Interviewer: An arginine on a helix of the target, a DUF4087 domain-containing protein from Roseibium, meets both chains of our antibody Fv.

The target is: MDGNWKIFRAAGLSVFLTGALGSGWAAAAETRCGWIQNPTPGNWWFTDADETWTIRTQGTPWEPLGMDRIGDISAGDYRKSNGNYGYGCACAEADTSIYEGEPYITAIHSFTQIPLSRCDSDPALAQ

The starting antibody is: VH: EVQLVESGGGLVQPGGSLRLSCAASGFTISDYWMDWVRQAPGKGLEWVADVFAGTGNPIYNQRFKGRFTLSVDRSKNTLYLQMNSLRAEDTAVYYCARASLPSMSAAYWGQGTLVTVSS VL: DIQMTQSPSSLSASVGDRVTITCKASQDIGYYLAWYQQKPGKAPKLLIYSASSLETGVPSRFSGSGSGTDFTLTISSLQPEDFATYYCQQYDDYPFTFGQGTKVEIK

Backbone model:
């Protein structure tokens, strides 16, 4: 995964071939809102209306740029699902990529934890 | 420059319908939570509905569900409020608002559009 | 629905006065509370979000405090442009509700 991170980012930036004809800045980060999930140590996912995006998993040294912006989600509006681990509701500006058919977050530009009711009340985010 | 411009208000008889529009410019609405908030003359603010305009479904104040429908046309960068079966108590200025990132509070507001429901 | 009760409903004050407006929620809303200022004929203006965070461009004489059920907006030295109606709003749970407003008038 480490050697593939740069290739993964380049492959994830293949939007570059389709969306960047005429502009190198067309790939602005998208705002996504949904469930931020940390169910076990070192394992992070983000579930929006489109996908369950992998942020990182334990056992690989790879993580997205800006991972530190997530912070301590247990300090905000939060649900425990496994001891002190669990999930919250958030919005993030993020870069994404599909690598070998799997959806990943490759960079986090901003992260805002929001009330659980924002996610609970959205039928597209059921569970 | 962020702008929200409401339109479609006017005089309507009880039982009638109106569609309000909120044209957004200076940003892409699909990246934001968008709200309708109303204010009856001389009264306070009342939240009507909101949506994450990118992918979400609208959520309504139950007082208005069934009569009011919020919708988004992402290609026109425009938010709509369809109001049916209007009553005198629906007379108000209707504001379109955008929630601020990271606050998730309405930092940007339109000028409002007046709806008057009267015989 | 979460009820938001503001106190006082109105007050009279002079330029330079310290003004305190309170907002009480009918249940614990954490810090998910905003304060708005509204002048006649104008849309509301966001002052404070997350109970105590100052919105960009809002003068530092405005401050917010509190969490849970009891919240306070303070204007440390009232200016002529601060005569307006102030609303709190909770955004913890749907429907998002406003307080009834506090009108700040010239003494």
């Amino acid at each position: 995964m480490d050697g593939n991170w740069k290739i993964f980012r380049a492959a994830g930036l293949s939007v570059f071939l389709t969306g960047a004809l005429g502009s190198g800045w067309a790939a602005a980060a998208e705002t996504r809102c949904g469930w931020i999930q940390n169910p076990t140590p070192g394992n992070w996912w983000f579930t929006d209306a489109d996908e369950t995006w992998t942020i990182r998993t334990q056992g690989t040294p790879w993580e997205p740029l800006g991972m530190d912006r997530i912070g301590d989600i247990s300090a905000g509006d939060y649900r425990k699902s496994n001891g002190n681990y669990g999930y919250g509701c958030a919005c993030a500006e993020a870069d994404t990529s599909i690598y070998e058919g799997e959806p990943y977050i490759t960079a986090i530009h901003s992260f805002t934890q929001i009330p659980l009711s924002r996610c609970d009340s959205d039928p597209a985010l059921a569970q | 420059e962020v702008q929200l411009v409401e339109s479609g208000g006017g005089l309507v008889q009880p039982g009638g319908s109106l569609r309000l529009s909120c044209a957004a410019s200076g940003f892409t609405i699909s990246d934001y939570w968008m709200d309708w908030v109303r204010q009856a003359p001389g009264k306070g603010l009342e939240w009507v509905a909101d949506v994450f305009a990118g992918t979400g479904n609208p959520i309504y104040n139950q007082r208005f569900k069934g009569r009011f429908t919020l919708s988004v046309d992402r290609s026109k960068n425009t938010l709509y409020l369809q109001m049916n079966s209007l009553r005198a108590e629906d007379t108000a200025v209707y504001y379109c608002a955008r929630a601020s990132l990271p606050s998730m509070s309405a930092a940007y507001w339109g000028q409002g559009t007046l709806v008057t429901v009267s015989s | 629905d979460i009820q938001m009760t503001q106190s006082p409903s109105s007050l009279s004050a002079s330029v330079g006065d310290r003004v305190t407006i309170t907002c009480k929620a009918s249940q614990d809303i954490g810090y998910y509370l905003a304060w708005y200022q509204q002048k006649p004929g104008k849309a509301p203006k966001l002052l404070i979000y997350s109970a105590s965070s100052l919105e960009t461009g809002v003068p530092s004489r405005f401050s917010g405090s509190g969490s849970g059920t009891d919240f306070t907006l303070t204007i440390s030295s009232l200016q002529p442009e601060d005569f307006a109606t102030y609303y709190c709003q909770q955004y913890d749970d749907y429907p998002f509700t406003f307080g009834q407003g506090t009108k700040v008038e010239i003494k």

What surrounds that arginine?

Designer: Target R118 forms a salt bridge with heavy-chain D50 and lies against heavy-chain W33 and M104 and light-chain F96. Numbering runs sequentially along each chain, without an antibody scheme. Every structure and binding effect here is computed rather than measured.

Interviewer: Do heavy-chain D31Q and light-chain G30I together raise, lower or preserve binding?

Designer: They raise predicted binding, so this mutant becomes the incumbent, the design that further mutations build on. Light-chain I30 rests against target D77, which glycine does not steadily reach, and its neighbours Y31 and Y32 gain contacts with target G76 and D77. Heavy-chain position 31 lets go of target T31. Better light-chain packing may explain the gain, but neither mutation is tested alone.

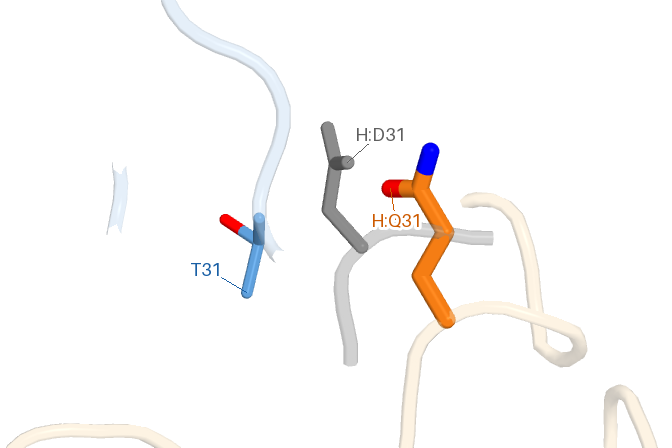
Heavy-chain D31Q beside target T31, with the old side chain gray, the new one orange and the target blue. Only one of the repeated predictions is pictured each time, with dashes for its possible hydrogen bonds; the text follows the consensus of the predictions, so the two can differ.

Interviewer: How would heavy-chain W33G and N57I change engagement with the target?

Designer: They greatly weaken modelled engagement, leaving no reliable pose. In the incumbent, W33 lies against target R118 and N57 against target P123. Losing the large ring could expose the arginine, though either mutation may contribute.

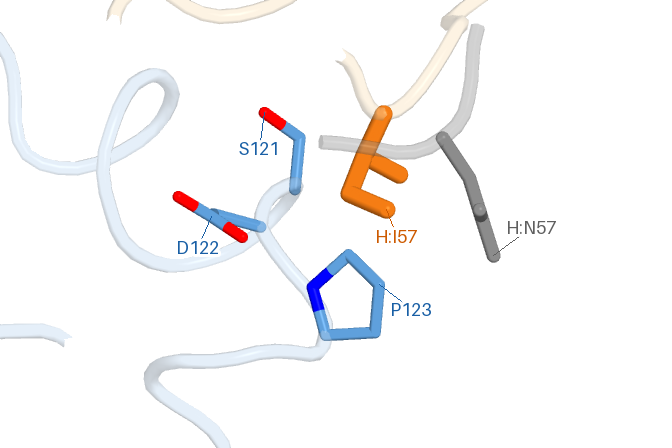
Heavy-chain N57I, overlaid on the earlier pose, with target S121, D122 and P123.

Interviewer: Would you expect heavy-chain D50Y, I59V and A99L to destabilise the complex?

Designer: Yes, severely, by the prediction, and no convincing pose emerges. Tyrosine removes the charge paired with target R118, valine shortens a side chain touching target S121, and leucine adds bulk where alanine has no steady contact. I suspect the salt bridge, but cannot separate the effects.

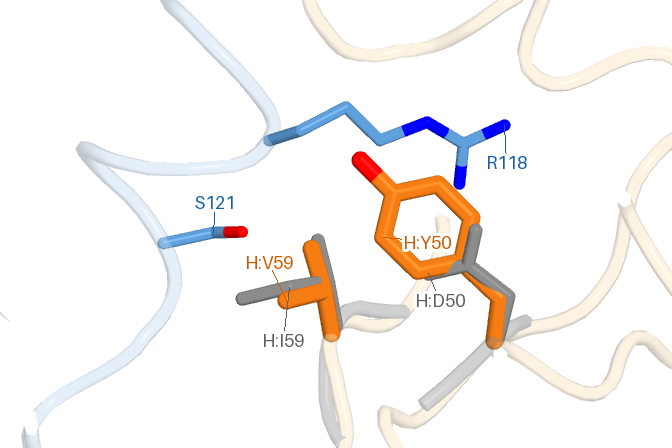
Heavy-chain I59V and D50Y, overlaid on the earlier pose, with target R118 and S121.

Interviewer: Briefly, how does heavy-chain T55A change binding?

Designer: It erodes predicted binding. Threonine grazes target A49 and D122, while alanine grazes only A49. Threonine's hydroxyl and extra reach may suit the aspartate, though such faint contacts are thin evidence.

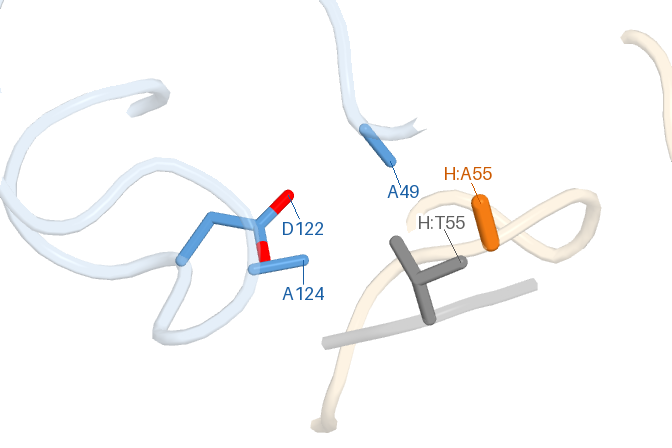
Heavy-chain T55A with target A49, D122 and A124.

Interviewer: Do heavy-chain F52Y and P102A with light-chain D92S raise, lower or preserve binding?

Designer: They raise computed binding, and all three join the incumbent. Y52 settles against target C33, where phenylalanine has no steady contact, while position 102 still only brushes target T112. S92 keeps the backbone hydrogen bond to target S117 and removes a negative charge near target D77, plausibly easing repulsion. Heavy-chain T55 gains packing against target D122 and A124, though heavy-chain L101 loses some. No single mutation can claim the credit.

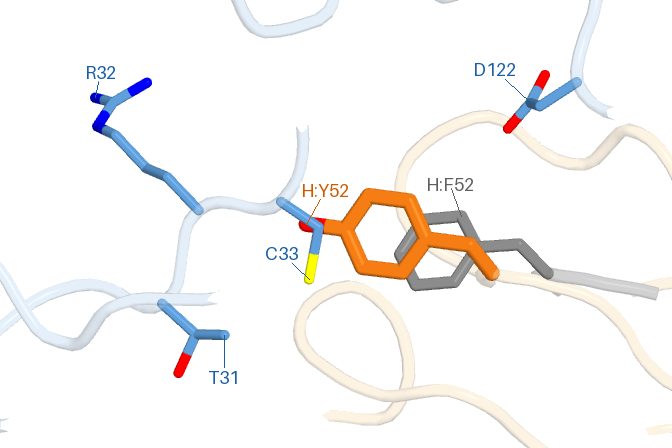
Heavy-chain F52Y with target T31, R32, C33 and D122.

Interviewer: What would heavy-chain D50N and T55P do to engagement?

Designer: They sharply weaken predicted engagement, with no dependable pose. Asparagine resembles aspartate but lacks its charge for target R118. Proline cannot supply threonine's hydrogen bond to target D122 and may distort the loop. Either loss could matter.

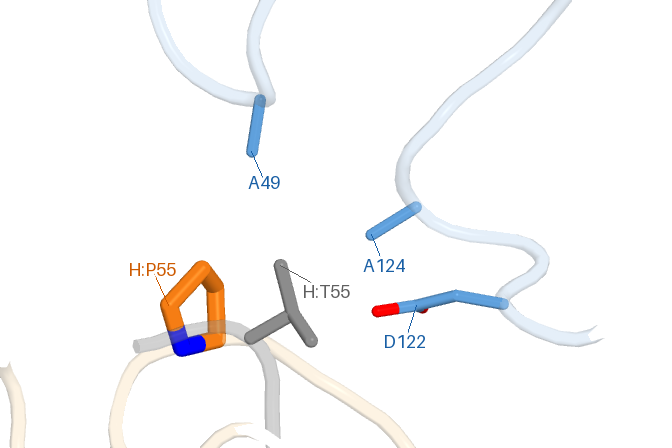
Heavy-chain T55P, overlaid on the earlier pose, with target A49, D122 and A124.

Interviewer: Would heavy-chain Y52I, T55H and A102S destabilise the complex?

Designer: Yes, the modelled complex is less stable. I52 still touches target C33, and S102 still skims target T112. H55 keeps the hydrogen bond to target D122 but loses threonine's packing there and on target A124, while heavy-chain N57 loses its own bond to D122. The loop seems to fit less closely, though the responsible mutation is unclear.

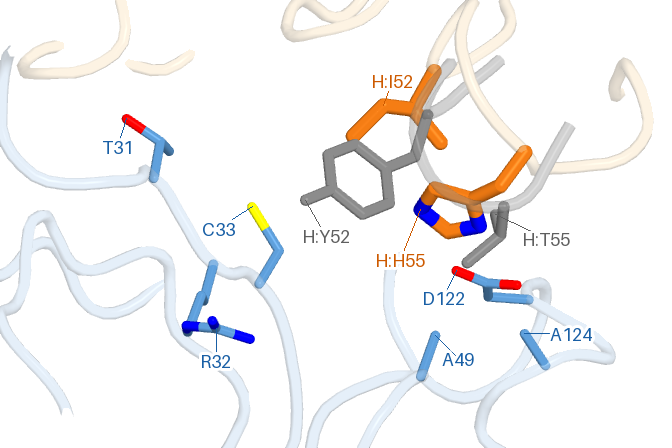
Heavy-chain T55H and Y52I with target T31, R32, C33, A49, D122 and A124.

Interviewer: What does heavy-chain W33Y do?

Designer: It boosts predicted binding and is carried forward. Tryptophan lies only against target R118, whereas tyrosine also reaches target C91 and I114. The smaller ring apparently fits the nonpolar surface beside the arginine better.

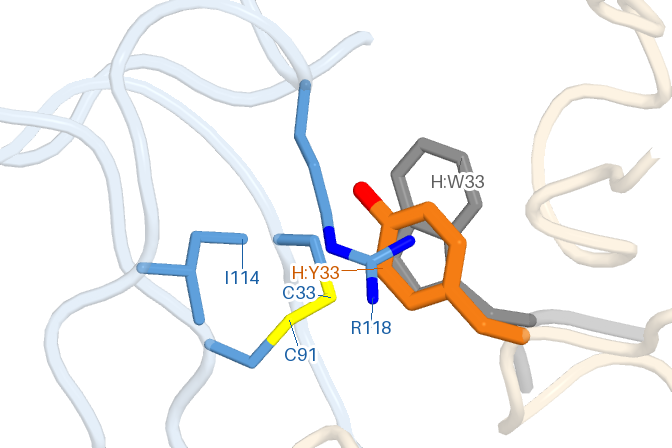
Heavy-chain W33Y with target C33, C91, I114 and R118.

Interviewer: Does heavy-chain Y52W raise, lower or preserve binding?

Designer: It lowers computed binding, so tyrosine stays. Tryptophan keeps target C33 and adds target T31, to which heavy-chain Q31 gains hydrogen bonds. However, heavy-chain T55 and M104 lose packing against target D122 and T112, respectively. The larger ring may gain its contacts at the expense of the wider fit.

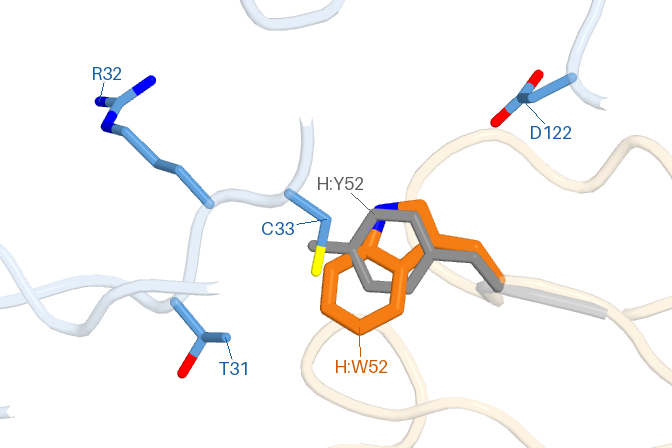
Heavy-chain Y52W with target T31, R32, C33 and D122.

Interviewer: How would light-chain S92G change engagement?

Designer: It leaves modelled engagement about the same, and the incumbent keeps serine. The backbone hydrogen bond to target S117 gives way to glancing contacts with target D77, P115 and S117. Light-chain Y94 gains packing against target R118, which may compensate.

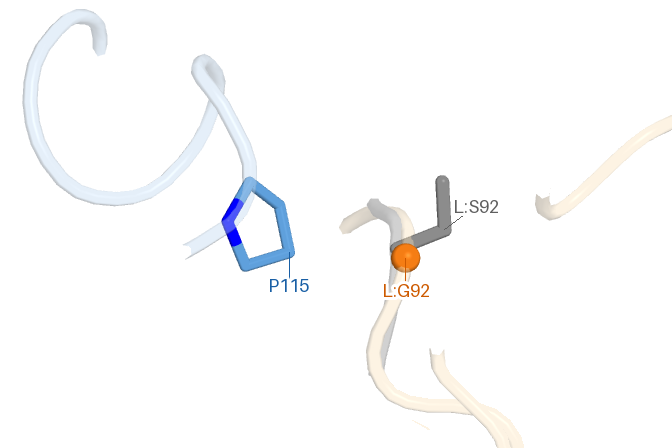
Light-chain S92G with target P115.

Interviewer: Would you expect heavy-chain Y33D to destabilise the complex?

Designer: Yes, the predicted loss is large. Aspartate forms a salt bridge with target R118, but heavy-chain D50 loses its own, and the ring's packing against target C91, I114 and R118 disappears. The mutant seems merely to exchange one salt bridge for another while giving up nonpolar cover.

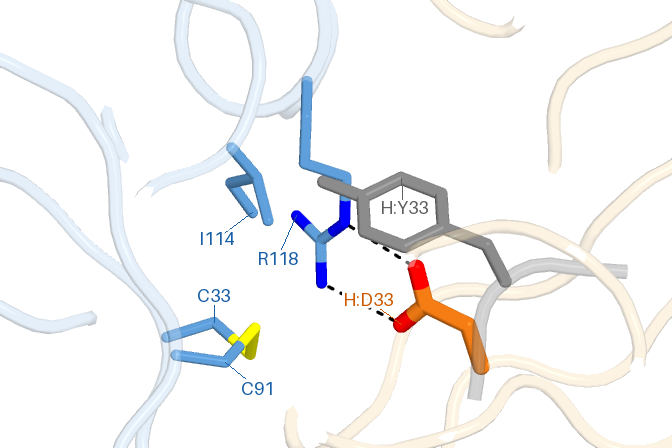
Heavy-chain Y33D with target C33, C91, I114 and R118.

Interviewer: Briefly, how does heavy-chain D50E change binding?

Designer: It boosts predicted binding and enters the incumbent. Glutamate keeps the salt bridge to target R118, and light-chain Y94 now lies against that arginine too. The extra methylene may let the charges pair in a more comfortable geometry.

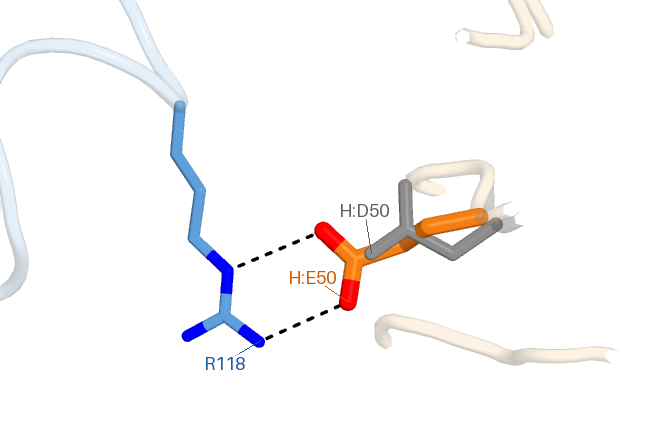
Heavy-chain D50E with target R118.

Interviewer: Do heavy-chain Y33A and E50S with light-chain Y91G raise, lower or preserve binding?

Designer: They lower computed binding drastically, leaving no trustworthy pose. They remove the ring covering target C33, C91, I114 and R118, the charge paired with R118, and the ring against target P115. That probably strips too much support from the site, though each mutation's share is unknown.

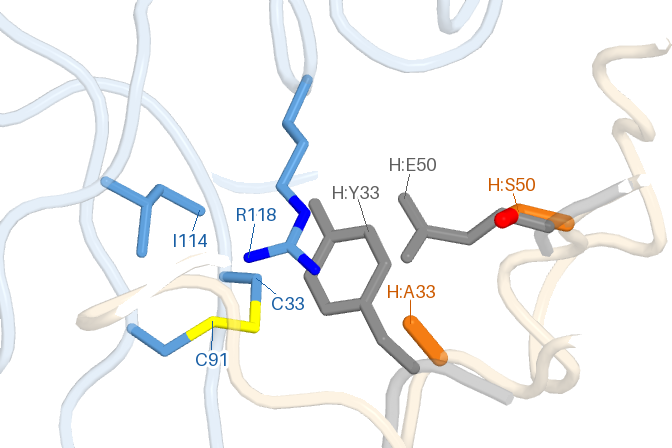
Heavy-chain Y33A and E50S, overlaid on the earlier pose, with target C33, C91, I114 and R118.

Interviewer: How would heavy-chain Y52L alter engagement?

Designer: It weakens predicted engagement. Leucine still touches target C33, but heavy-chain T55 and N57 lose their hydrogen bonds to target D122, and T55 slips off target A124. Tyrosine may help hold those loop neighbours in place.

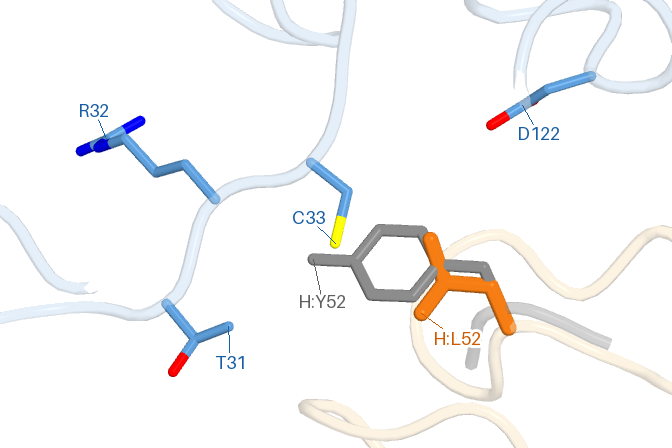
Heavy-chain Y52L with target T31, R32, C33 and D122.

Interviewer: Would heavy-chain Y33W destabilise the complex?

Designer: Yes, the complex is expected to be less stable. Restored tryptophan touches only target R118, giving up target C33, C91 and I114. Tyrosine's apparently better fit thus holds with either acid at heavy-chain position 50.

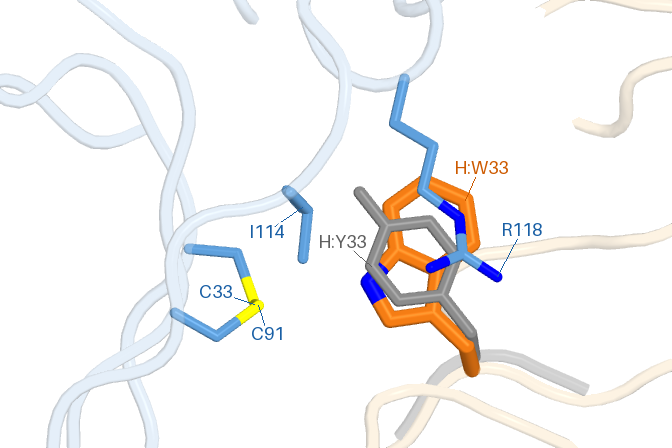
Heavy-chain Y33W with target C33, C91, I114 and R118.

Interviewer: In short, how do heavy-chain I59F and light-chain Y94W change binding?

Designer: They erode predicted binding heavily. F59 still meets target S121, and W94 still meets target S117, R118 and S121. However, heavy-chain M104 loses its backbone hydrogen bond to R118, and heavy-chain T55 loses packing against target D122. Added bulk at either position may nudge the interface out of place.

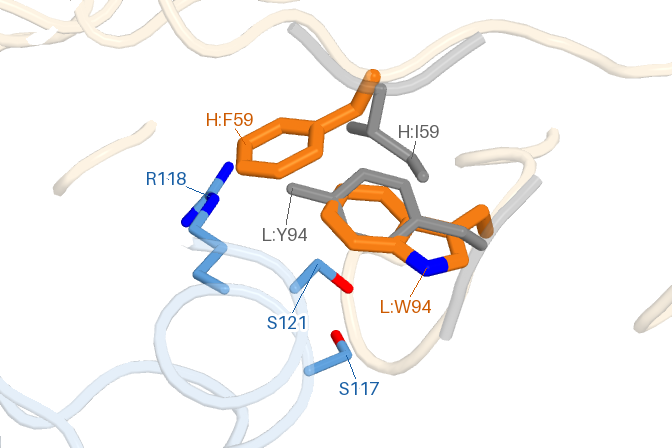
Light-chain Y94W and heavy-chain I59F with target S117, R118 and S121.

Interviewer: Which design comes out best overall?

Designer: The one carrying heavy-chain D31Q, W33Y, D50E, F52Y and P102A with light-chain G30I and D92S. Its predicted binding is far better than the starting antibody's, and its interface is modelled with confidence.

Its sequence is: VH: EVQLVESGGGLVQPGGSLRLSCAASGFTISQYYMDWVRQAPGKGLEWVAEVYAGTGNPIYNQRFKGRFTLSVDRSKNTLYLQMNSLRAEDTAVYYCARASLASMSAAYWGQGTLVTVSS VL: DIQMTQSPSSLSASVGDRVTITCKASQDIIYYLAWYQQKPGKAPKLLIYSASSLETGVPSRFSGSGSGTDFTLTISSLQPEDFATYYCQQYSDYPFTFGQGTKVEIK

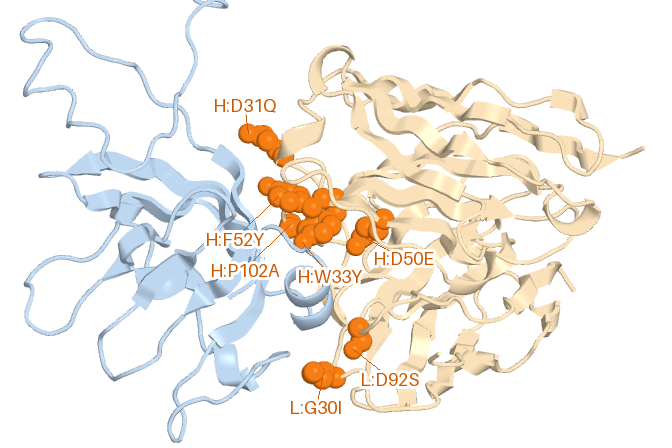
The whole final complex, with the target pale blue, the binder pale orange and side chains that differ from the start as orange spheres.

Interviewer: What does this target want from a binder?

Designer: The predictions favour enclosing target R118 with an acid at heavy-chain position 50, preferably glutamate, and tyrosine at heavy-chain position 33 to cover the neighbouring nonpolar surface. Heavy-chain M104 adds a backbone hydrogen bond, and light-chain Y94 and F96 add aromatic packing.

Nearby, they favour heavy-chain Y52 against target C33, with the small polar heavy-chain T55 and N57 bonding to target D122. Around target D77, uncharged light-chain residues such as I30 and S92 appear suitable, though both arrive alongside other mutations.

They disfavour mutants that remove the acid at heavy-chain position 50, lose the ring at heavy-chain 33 or 52, put tryptophan at either, or enlarge heavy-chain 59 and light-chain 94 together.